The target was a YCII-related domain-containing protein from Cyanobacteriota, possibly a single domain of it. The site combined a helical surface with a neighbouring β-strand and adjoining loops.

Target sequence: MPWFIKRETLRCSGAKMRQTIAEHHDWVHRLRAEGVSISSGYLVDGQGTPGGGGLLLLQASDYRSAEALILQDPMVRSGQVDWQLHQWVAAVGQLNAT

The binder was a nanobody (VHH), which started as: QVQLQESGGGLVQAGGSLRLSCAASGSVSRIRLSTWYRQAPGKQREWVATMTNSGATEYASSVEGRFTLSRDNAKNTVYLQMNSLKPEDTAVYYCNLRIGNRDYWGQGTQVTVSS

Predicted complex (target, then binder):
Amino acid sequence: MPWFIKRETLRCSGAKMRQTIAEHHDWVHRLRAEGVSISSGYLVDGQGTPGGGGLLLLQASDYRSAEALILQDPMVRSGQVDWQLHQWVAAVGQLNAT
Amino acid sequence: QVQLQESGGGLVQAGGSLRLSCAASGSVSRIRLSTWYRQAPGKQREWVATMTNSGATEYASSVEGRFTLSRDNAKNTVYLQMNSLKPEDTAVYYCNLRIGNRDYWGQGTQVTVSS
Repeated sequence: MPWFIKRETLRCSGAKMRQTIAEHHDWVHRLRAEGVSISSGYLVDGQGTPGGGGLLLLQASDYRSAEALILQDPMVRSGQVDWQLHQWVAAVGQLNAT
Repeated sequence: QVQLQESGGGLVQAGGSLRLSCAASGSVSRIRLSTWYRQAPGKQREWVATMTNSGATEYASSVEGRFTLSRDNAKNTVYLQMNSLKPEDTAVYYCNLRIGNRDYWGQGTQVTVSS
């Protein structure tokens, strides 16, 4: 099953997003409980400083199916993020679902 | 560069209808997703409705059955038909279009529903 990457950056201050981030984590937990291979995190620099934005890794049957899941994401529904969705196509190695 | 312009807002009595338009101009390629949001004074921005590239639609429960999305791809324009309007629908409505792999936002159009 293909892997997809959703990257996002906030359009507003992080203080305004605390509740939405909590809802996003709950949404990811619900999908994982349903058997979806999905993981959520954020990107830090070499000093561990946040600022690289959010990263969601997920499996879906195709791009449209991945997009349909992403449209349910509370972060996306908030209207407060710029986001991009790409399929990750392995050239070498593989991602393991957990 | 893409710019969006929302139009069609205004003052309407409860039970009335409005049709919002969102027109994209500039270097417009295919619109992949069309989303409307709204924000009332002092409240957080609220998702209203989304239409995918295939034409599939989804609506917030507060508007389902009353609002309808449509589009005219030749004009790069998306419409939100709002029927049976209620005072709680009063807000600034924002259009978001996903063109390519980037989001574009309009400046908003005011909708005011009086009782």

All structures and outcomes were computed, and no experiment backed any statement about binding. Numbering ran sequentially along each chain rather than by an antibody scheme.

In the starting model, CDR1 met the target's helical surface: Arg32 lay against Tyr63 and formed a salt bridge with Glu67, while Leu33 nestled among Glu67, Leu71 and the strand's Trp83. Glu58 in CDR2 paired with the target's Arg77. CDR3 followed the strand, with Arg98 and Asp103 at the target's Trp83 and Asn101 at Gln84 to His86. Framework residues Tyr37, Trp47 and Trp105 together covered the target's Val76, Arg77, Gly79 and Arg11.

## Mutant 1: N101F

N101F in CDR3 gave a predicted gain and was carried forward. Asn101 had rested on the target's Gln84 and hydrogen-bonded to His86 and the Leu85 backbone. Phenylalanine instead made a backbone hydrogen bond to Gln84, and the binder's Trp105 lost touch with the target's Arg11. These contacts did not explain the gain.

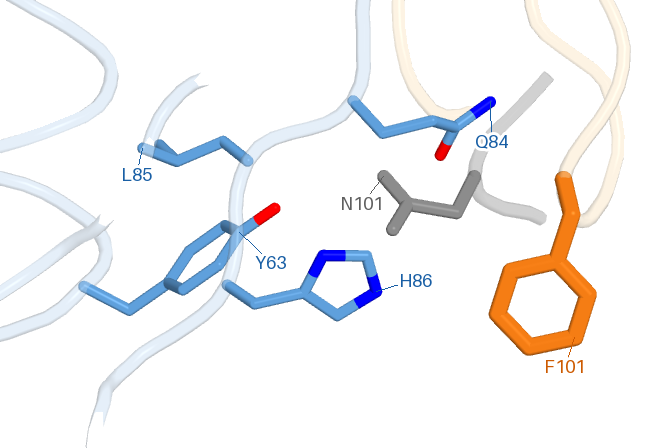
N101F, with the old side chain gray, the new one orange and target residues Tyr63, Gln84, Leu85 and His86 blue. Only one of the repeated predictions is pictured each time, with dashes for its possible hydrogen bonds; the description keeps to bonds found in a majority of the models.

## Mutant 2: L33Q

With L33Q in CDR1, predicted affinity fell sharply. Leucine had sat against the target's Leu71 and Trp83, and the mutant could not be placed reliably. A long polar side chain was probably costly to bury against those nonpolar groups.

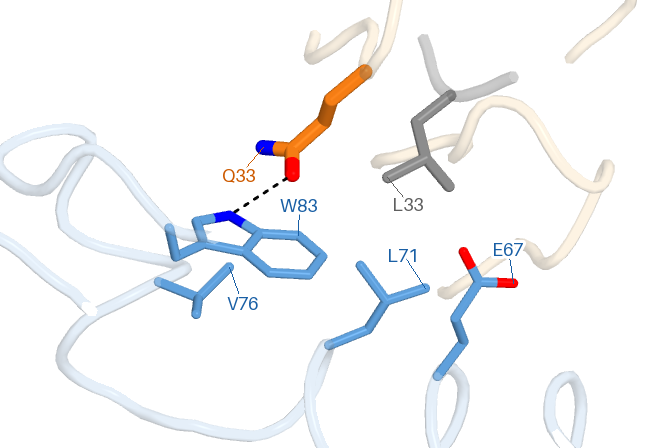
L33Q beside target residues Glu67, Leu71, Val76 and Trp83.

## Mutant 3: E58A

The CDR2 mutation E58A was predicted to be damaging. It removed the salt bridge to the target's Arg77 and left the binding mode uncertain. Alanine's methyl group presumably offered too little in exchange.

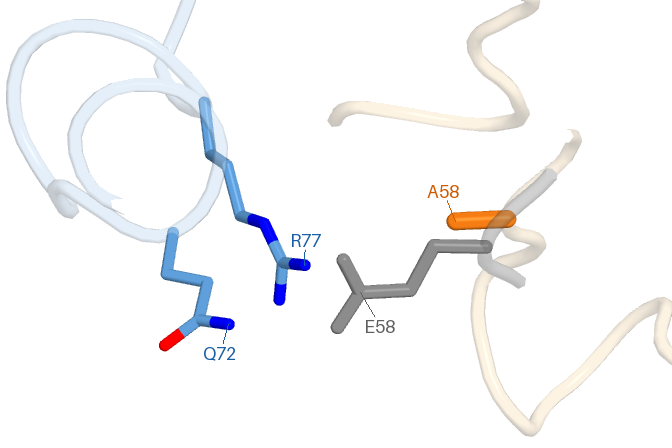
E58A with target residues Gln72 and Arg77.

## Mutant 4: R32F

R32F in CDR1 brought a large predicted loss. Arginine had only grazed the target's Tyr63 in the best design so far, too little to explain the effect, and the mutant had no dependable pose. A rigid, uncharged ring may have suited the surroundings of the target's Glu67 poorly.

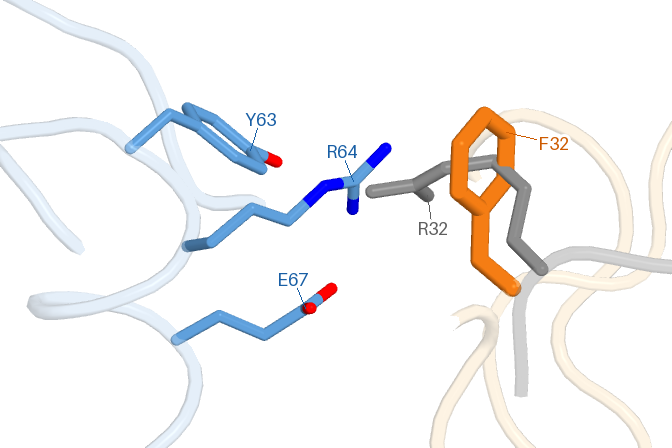
R32F near target residues Tyr63, Arg64 and Glu67.

## Mutant 5: F101P

The F101P mutant was predicted to bind worse. Phe101 had made a backbone hydrogen bond to the target's Gln84, whereas the mutant's placement was unclear. Proline lacks an amide hydrogen and restricts the main chain, either of which could have disturbed CDR3 along the strand.

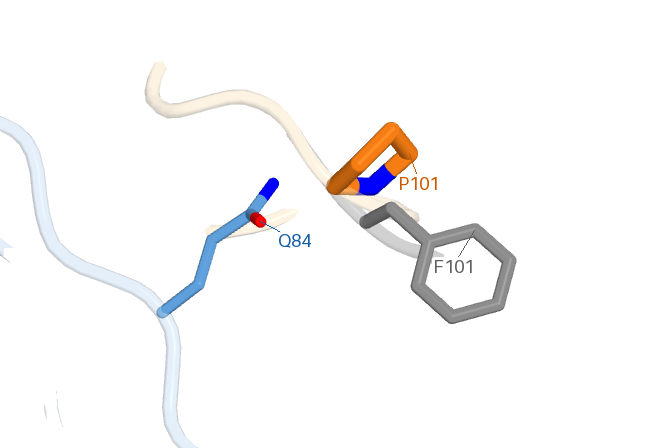
F101P next to the target's Gln84.

## Mutant 6: S54Y and R98Q

Combining S54Y in CDR2 with R98Q in CDR3 made predicted affinity fall steeply. Ser54 had hydrogen-bonded to the target's Arg64, while Arg98 had lain against the target's Trp83 and bonded to its backbone. No trustworthy complex emerged. Glutamine lacks arginine's reach and charge, but the bulky tyrosine could also have been responsible.

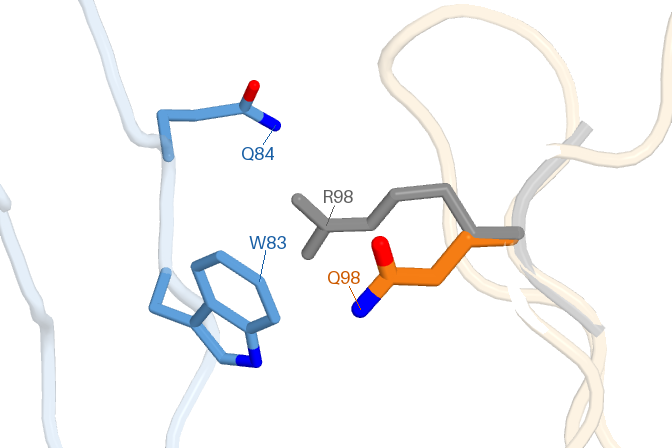
R98Q laid onto the earlier design's pose, with target residues Trp83 and Gln84.

## Mutant 7: I31F and F101N

With I31F in CDR1 and the reversion F101N, the nanobody was expected to be a weaker binder. Neither residue at position 31 made lasting contact. Asn101 regained its original interactions, and Trp105 returned to the target's Arg11. The loss agreed with the first mutant's preference for phenylalanine, although I31F may have contributed.

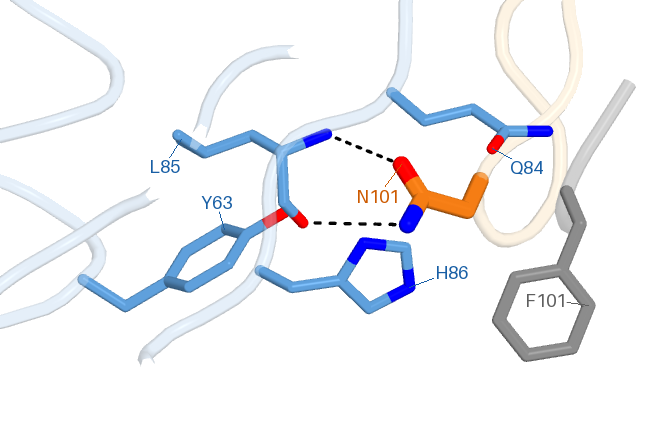
F101N among target residues Tyr63, Gln84, Leu85 and His86.

## Mutant 8: R98I

R98I alone was predicted to be highly damaging. Arginine had engaged the target's Trp83 through both packing and a backbone hydrogen bond, and without it the binding mode was unresolved. Short, branched isoleucine has no side-chain donor and probably could not fill that double role.

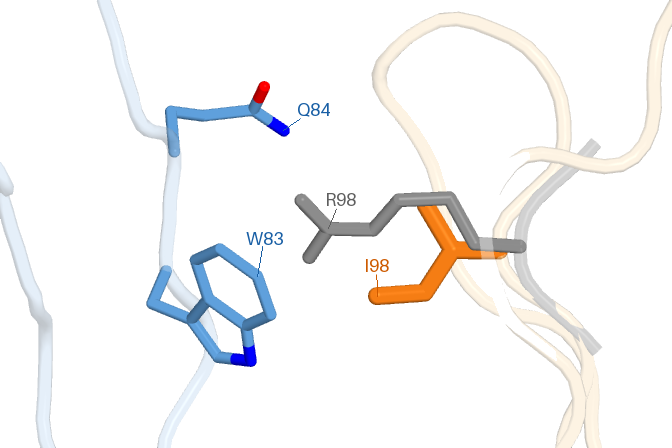
R98I superposed on the earlier pose, beside the target's Trp83 and Gln84.

## Mutant 9: L33K

A large predicted loss followed L33K. Leucine's contacts with the target's Leu71 and Trp83 gave way to an uncertain pose. As with glutamine, the likely difficulty was a long side chain carrying a polar tip into a nonpolar patch.

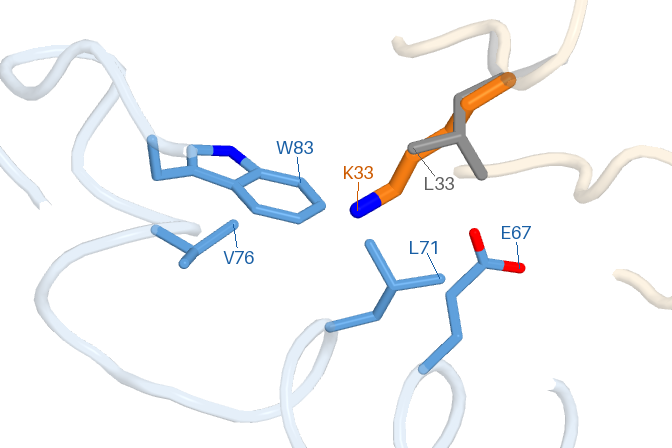
L33K laid onto the earlier pose, with target residues Glu67, Leu71, Val76 and Trp83.

## Mutant 10: S54M and R98W

The mutant bearing S54M and R98W was predicted to bind much worse. It gave up the side chains that had bonded to the target's Arg64 and Trp83, and found no convincing placement. The mutations were not separated, but the result fitted a need for arginine at position 98.

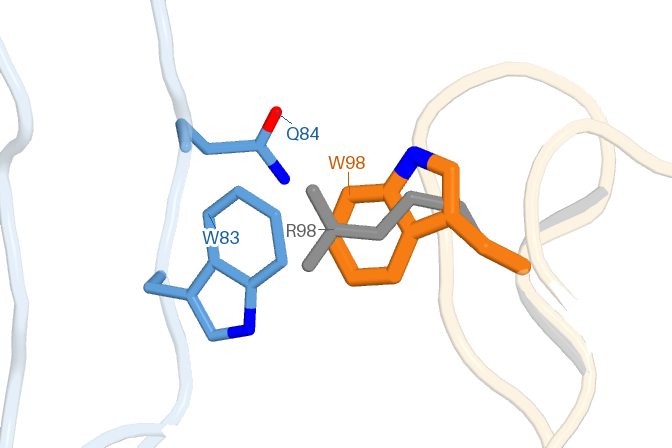
R98W overlaid on the earlier pose, near the target's Trp83 and Gln84.

## Mutant 11: E58M

Predicted affinity rose sharply with E58M, which joined N101F in the best design so far. Position 58 exchanged its salt bridge with the target's Arg77 for packing against Leu71. Exposed salt bridges often contribute little because both partners must shed water. Flexible methionine could reach nonpolar surface, which plausibly explained why it succeeded where alanine had not.

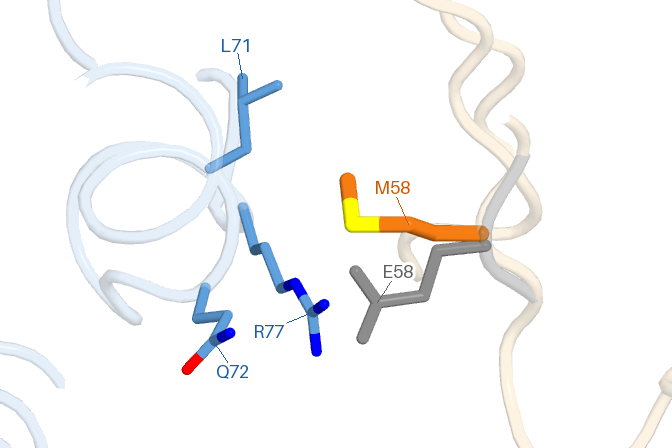
E58M with target residues Leu71, Gln72 and Arg77.

## Mutant 12: M58N and F101N

Together, M58N and F101N produced a large predicted loss. Asn58 lost methionine's hold on the target's Leu71 and found no stable partner, while Asn101 kept the backbone bond to the target's Gln84. Lost packing was a likely cause, though asparagine at 101 had already been disfavored.

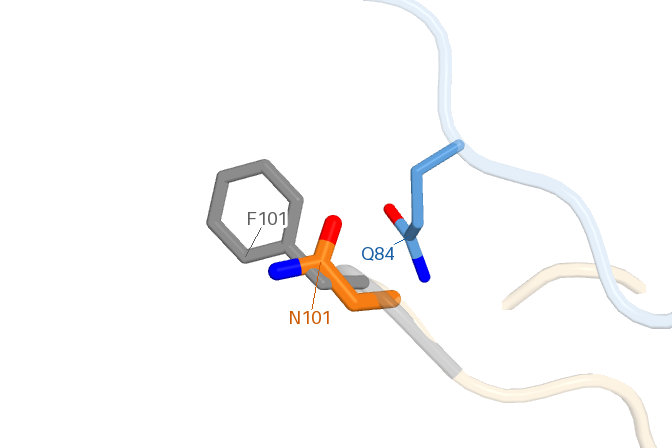
F101N beside the target's Gln84.

## Mutant 13: R32T and T52H

R32T with the CDR2 mutation T52H was predicted to be severely damaging. Arg32 had no persistent contact at this stage, and Thr52 only brushed the target's Glu67 and Leu71. Histidine may have crowded the helix, but with no reliable model of the complex the cause remained open.

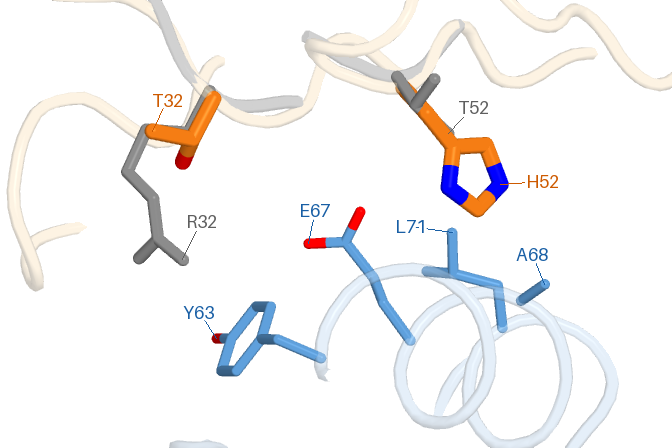
T52H and R32T laid onto the earlier pose, with target residues Tyr63, Glu67, Ala68 and Leu71.

## Mutant 14: R32K and F101L

When R32K was paired with F101L, predicted affinity fell. Lysine, like arginine before it, made no regular contact, and leucine preserved the backbone bond to the target's Gln84. The contacts therefore did not account for the cost of these conservative changes.

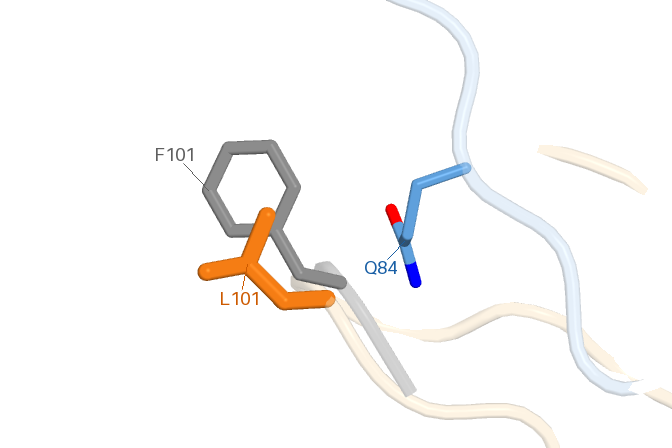
F101L next to the target's Gln84.

## Mutant 15: L33S and D103G

L33S in CDR1 and D103G in CDR3 gave a large predicted gain, and both were kept. Leucine's packing on the target's Leu71 and Trp83 became a light touch of serine on Glu67 and Leu71. Glycine just reached Trp83 and removed a negative charge from beside the target's Asp82. Elsewhere, Arg32 settled against the target's Tyr63 and Glu67 and restored its salt bridge, while Met58 left Leu71 and Phe101 lost its backbone bond to Gln84.

Relief of repulsion and the room freed by smaller residues may have let the interface reseat, but neither mutation could be credited alone.

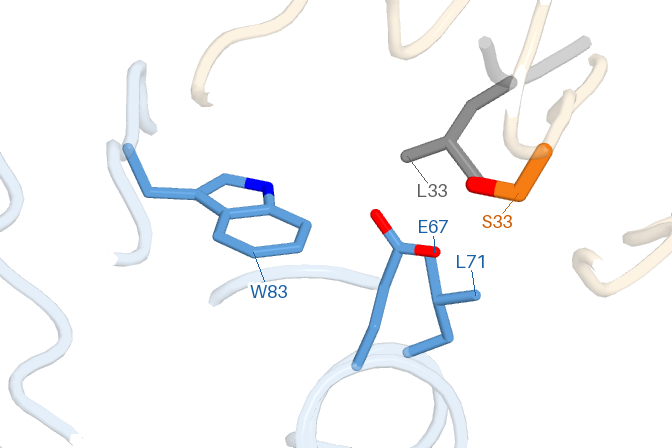
L33S with target residues Glu67, Leu71 and Trp83.

## Mutant 16: F101T

F101T was predicted to be tolerated, with essentially no change, and Phe101 was retained. Phenylalanine now lay against the target's Gln84 and His86 and shared a main-chain hydrogen bond with Leu85. Threonine kept that bond and the His86 contact, suggesting that the ring was dispensable in this setting.

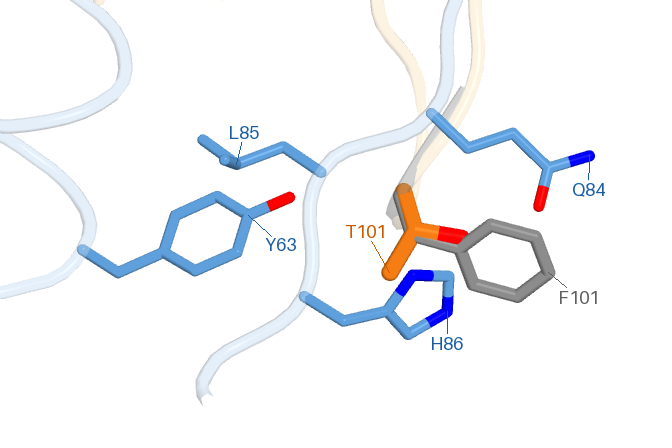
F101T among target residues Tyr63, Gln84, Leu85 and His86.

## Mutant 17: S33K and G103H

The S33K and G103H mutant was expected to be a far weaker binder. Both small residues had made only glancing contacts around the target's Glu67, Leu71 and Trp83, and enlarging them left no credible pose. Crowding was plausible, and lysine at 33 had already caused a predicted loss by itself.

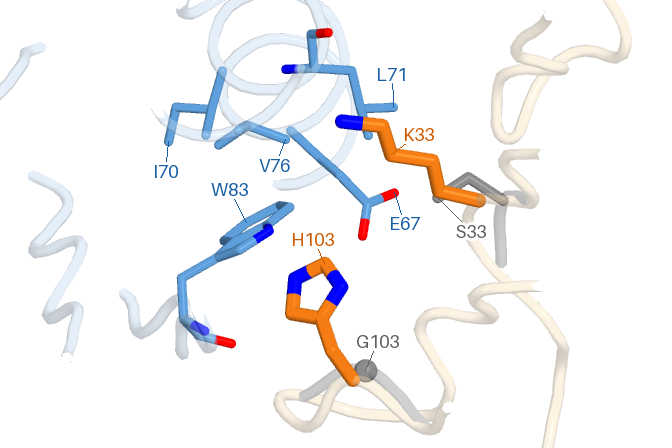
S33K and G103H laid onto the earlier pose, with target residues Glu67, Ile70, Leu71, Val76 and Trp83.

## Mutant 18: R32I

R32I led to a predicted loss. Arginine's packing on the target's Tyr63 and Glu67, along with its salt bridge, dwindled to a faint contact with Glu67. The binder's Thr52 gained packing on Leu71, but its Asn53 lost a hydrogen bond to the target's Arg64. The new nonpolar contact apparently did not repay the lost polar ones.

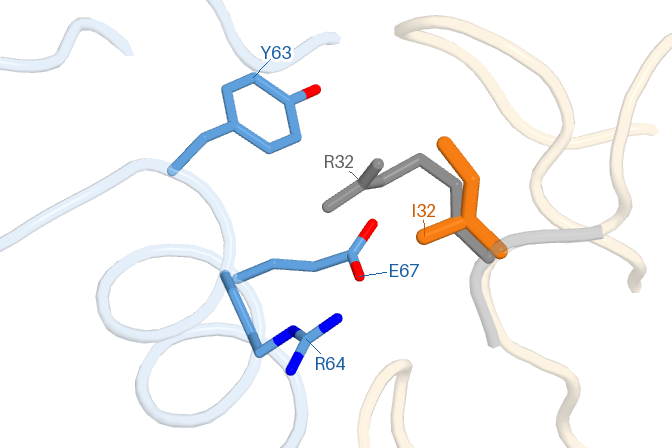
R32I near target residues Tyr63, Arg64 and Glu67.

## The resulting design

The best design overall was mutant 15, which carried L33S, E58M, N101F and D103G. It was predicted to bind far better than the starting nanobody, and its interface was modelled with confidence.

Final sequence: QVQLQESGGGLVQAGGSLRLSCAASGSVSRIRSSTWYRQAPGKQREWVATMTNSGATMYASSVEGRFTLSRDNAKNTVYLQMNSLKPEDTAVYYCNLRIGFRGYWGQGTQVTVSS

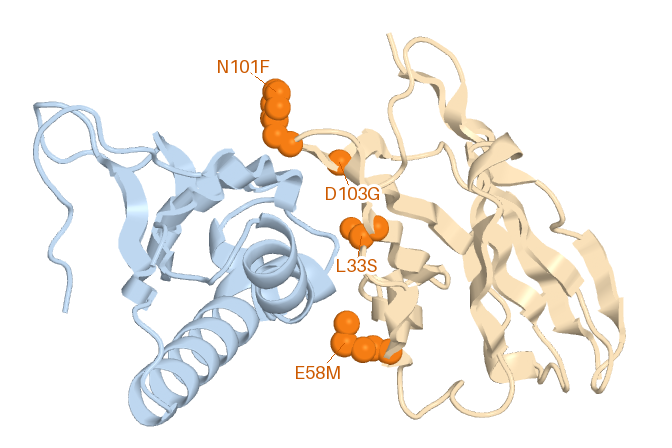
The whole final complex, with the target pale blue, the binder pale orange and the side chains that differ from the start as orange spheres.

## What the target wanted

The predictions favored arginine at binder positions 32 and 98. In the final model both formed salt bridges with the target's Glu67, with Arg32 also resting on Tyr63 and Arg98 holding Trp83. Every mutant that replaced either was predicted to bind worse.

At position 58 they favored long, nonpolar methionine, which ended against the target's Gln72. Position 101 appeared to need a backbone able to pair with the target's strand, and phenylalanine or threonine served about equally. Small residues at 33 and 103 were favored as a pair.

Around these, the binder's Thr50 met the target's Leu71, and Asn53 bonded to Arg64. Framework residues Tyr37, Arg45, Trp47 and Trp105 covered the target's Val76, Arg77, Gly79, Asp82 and Arg11, although Arg45 sat near the like charge of Arg11. None of these binder positions was varied, so their preferences remained unknown.

The predictions argued against long polar side chains at 33, alanine at 58, and proline or asparagine at 101. Less directly, they also argued against an acidic residue beside the target's Asp82.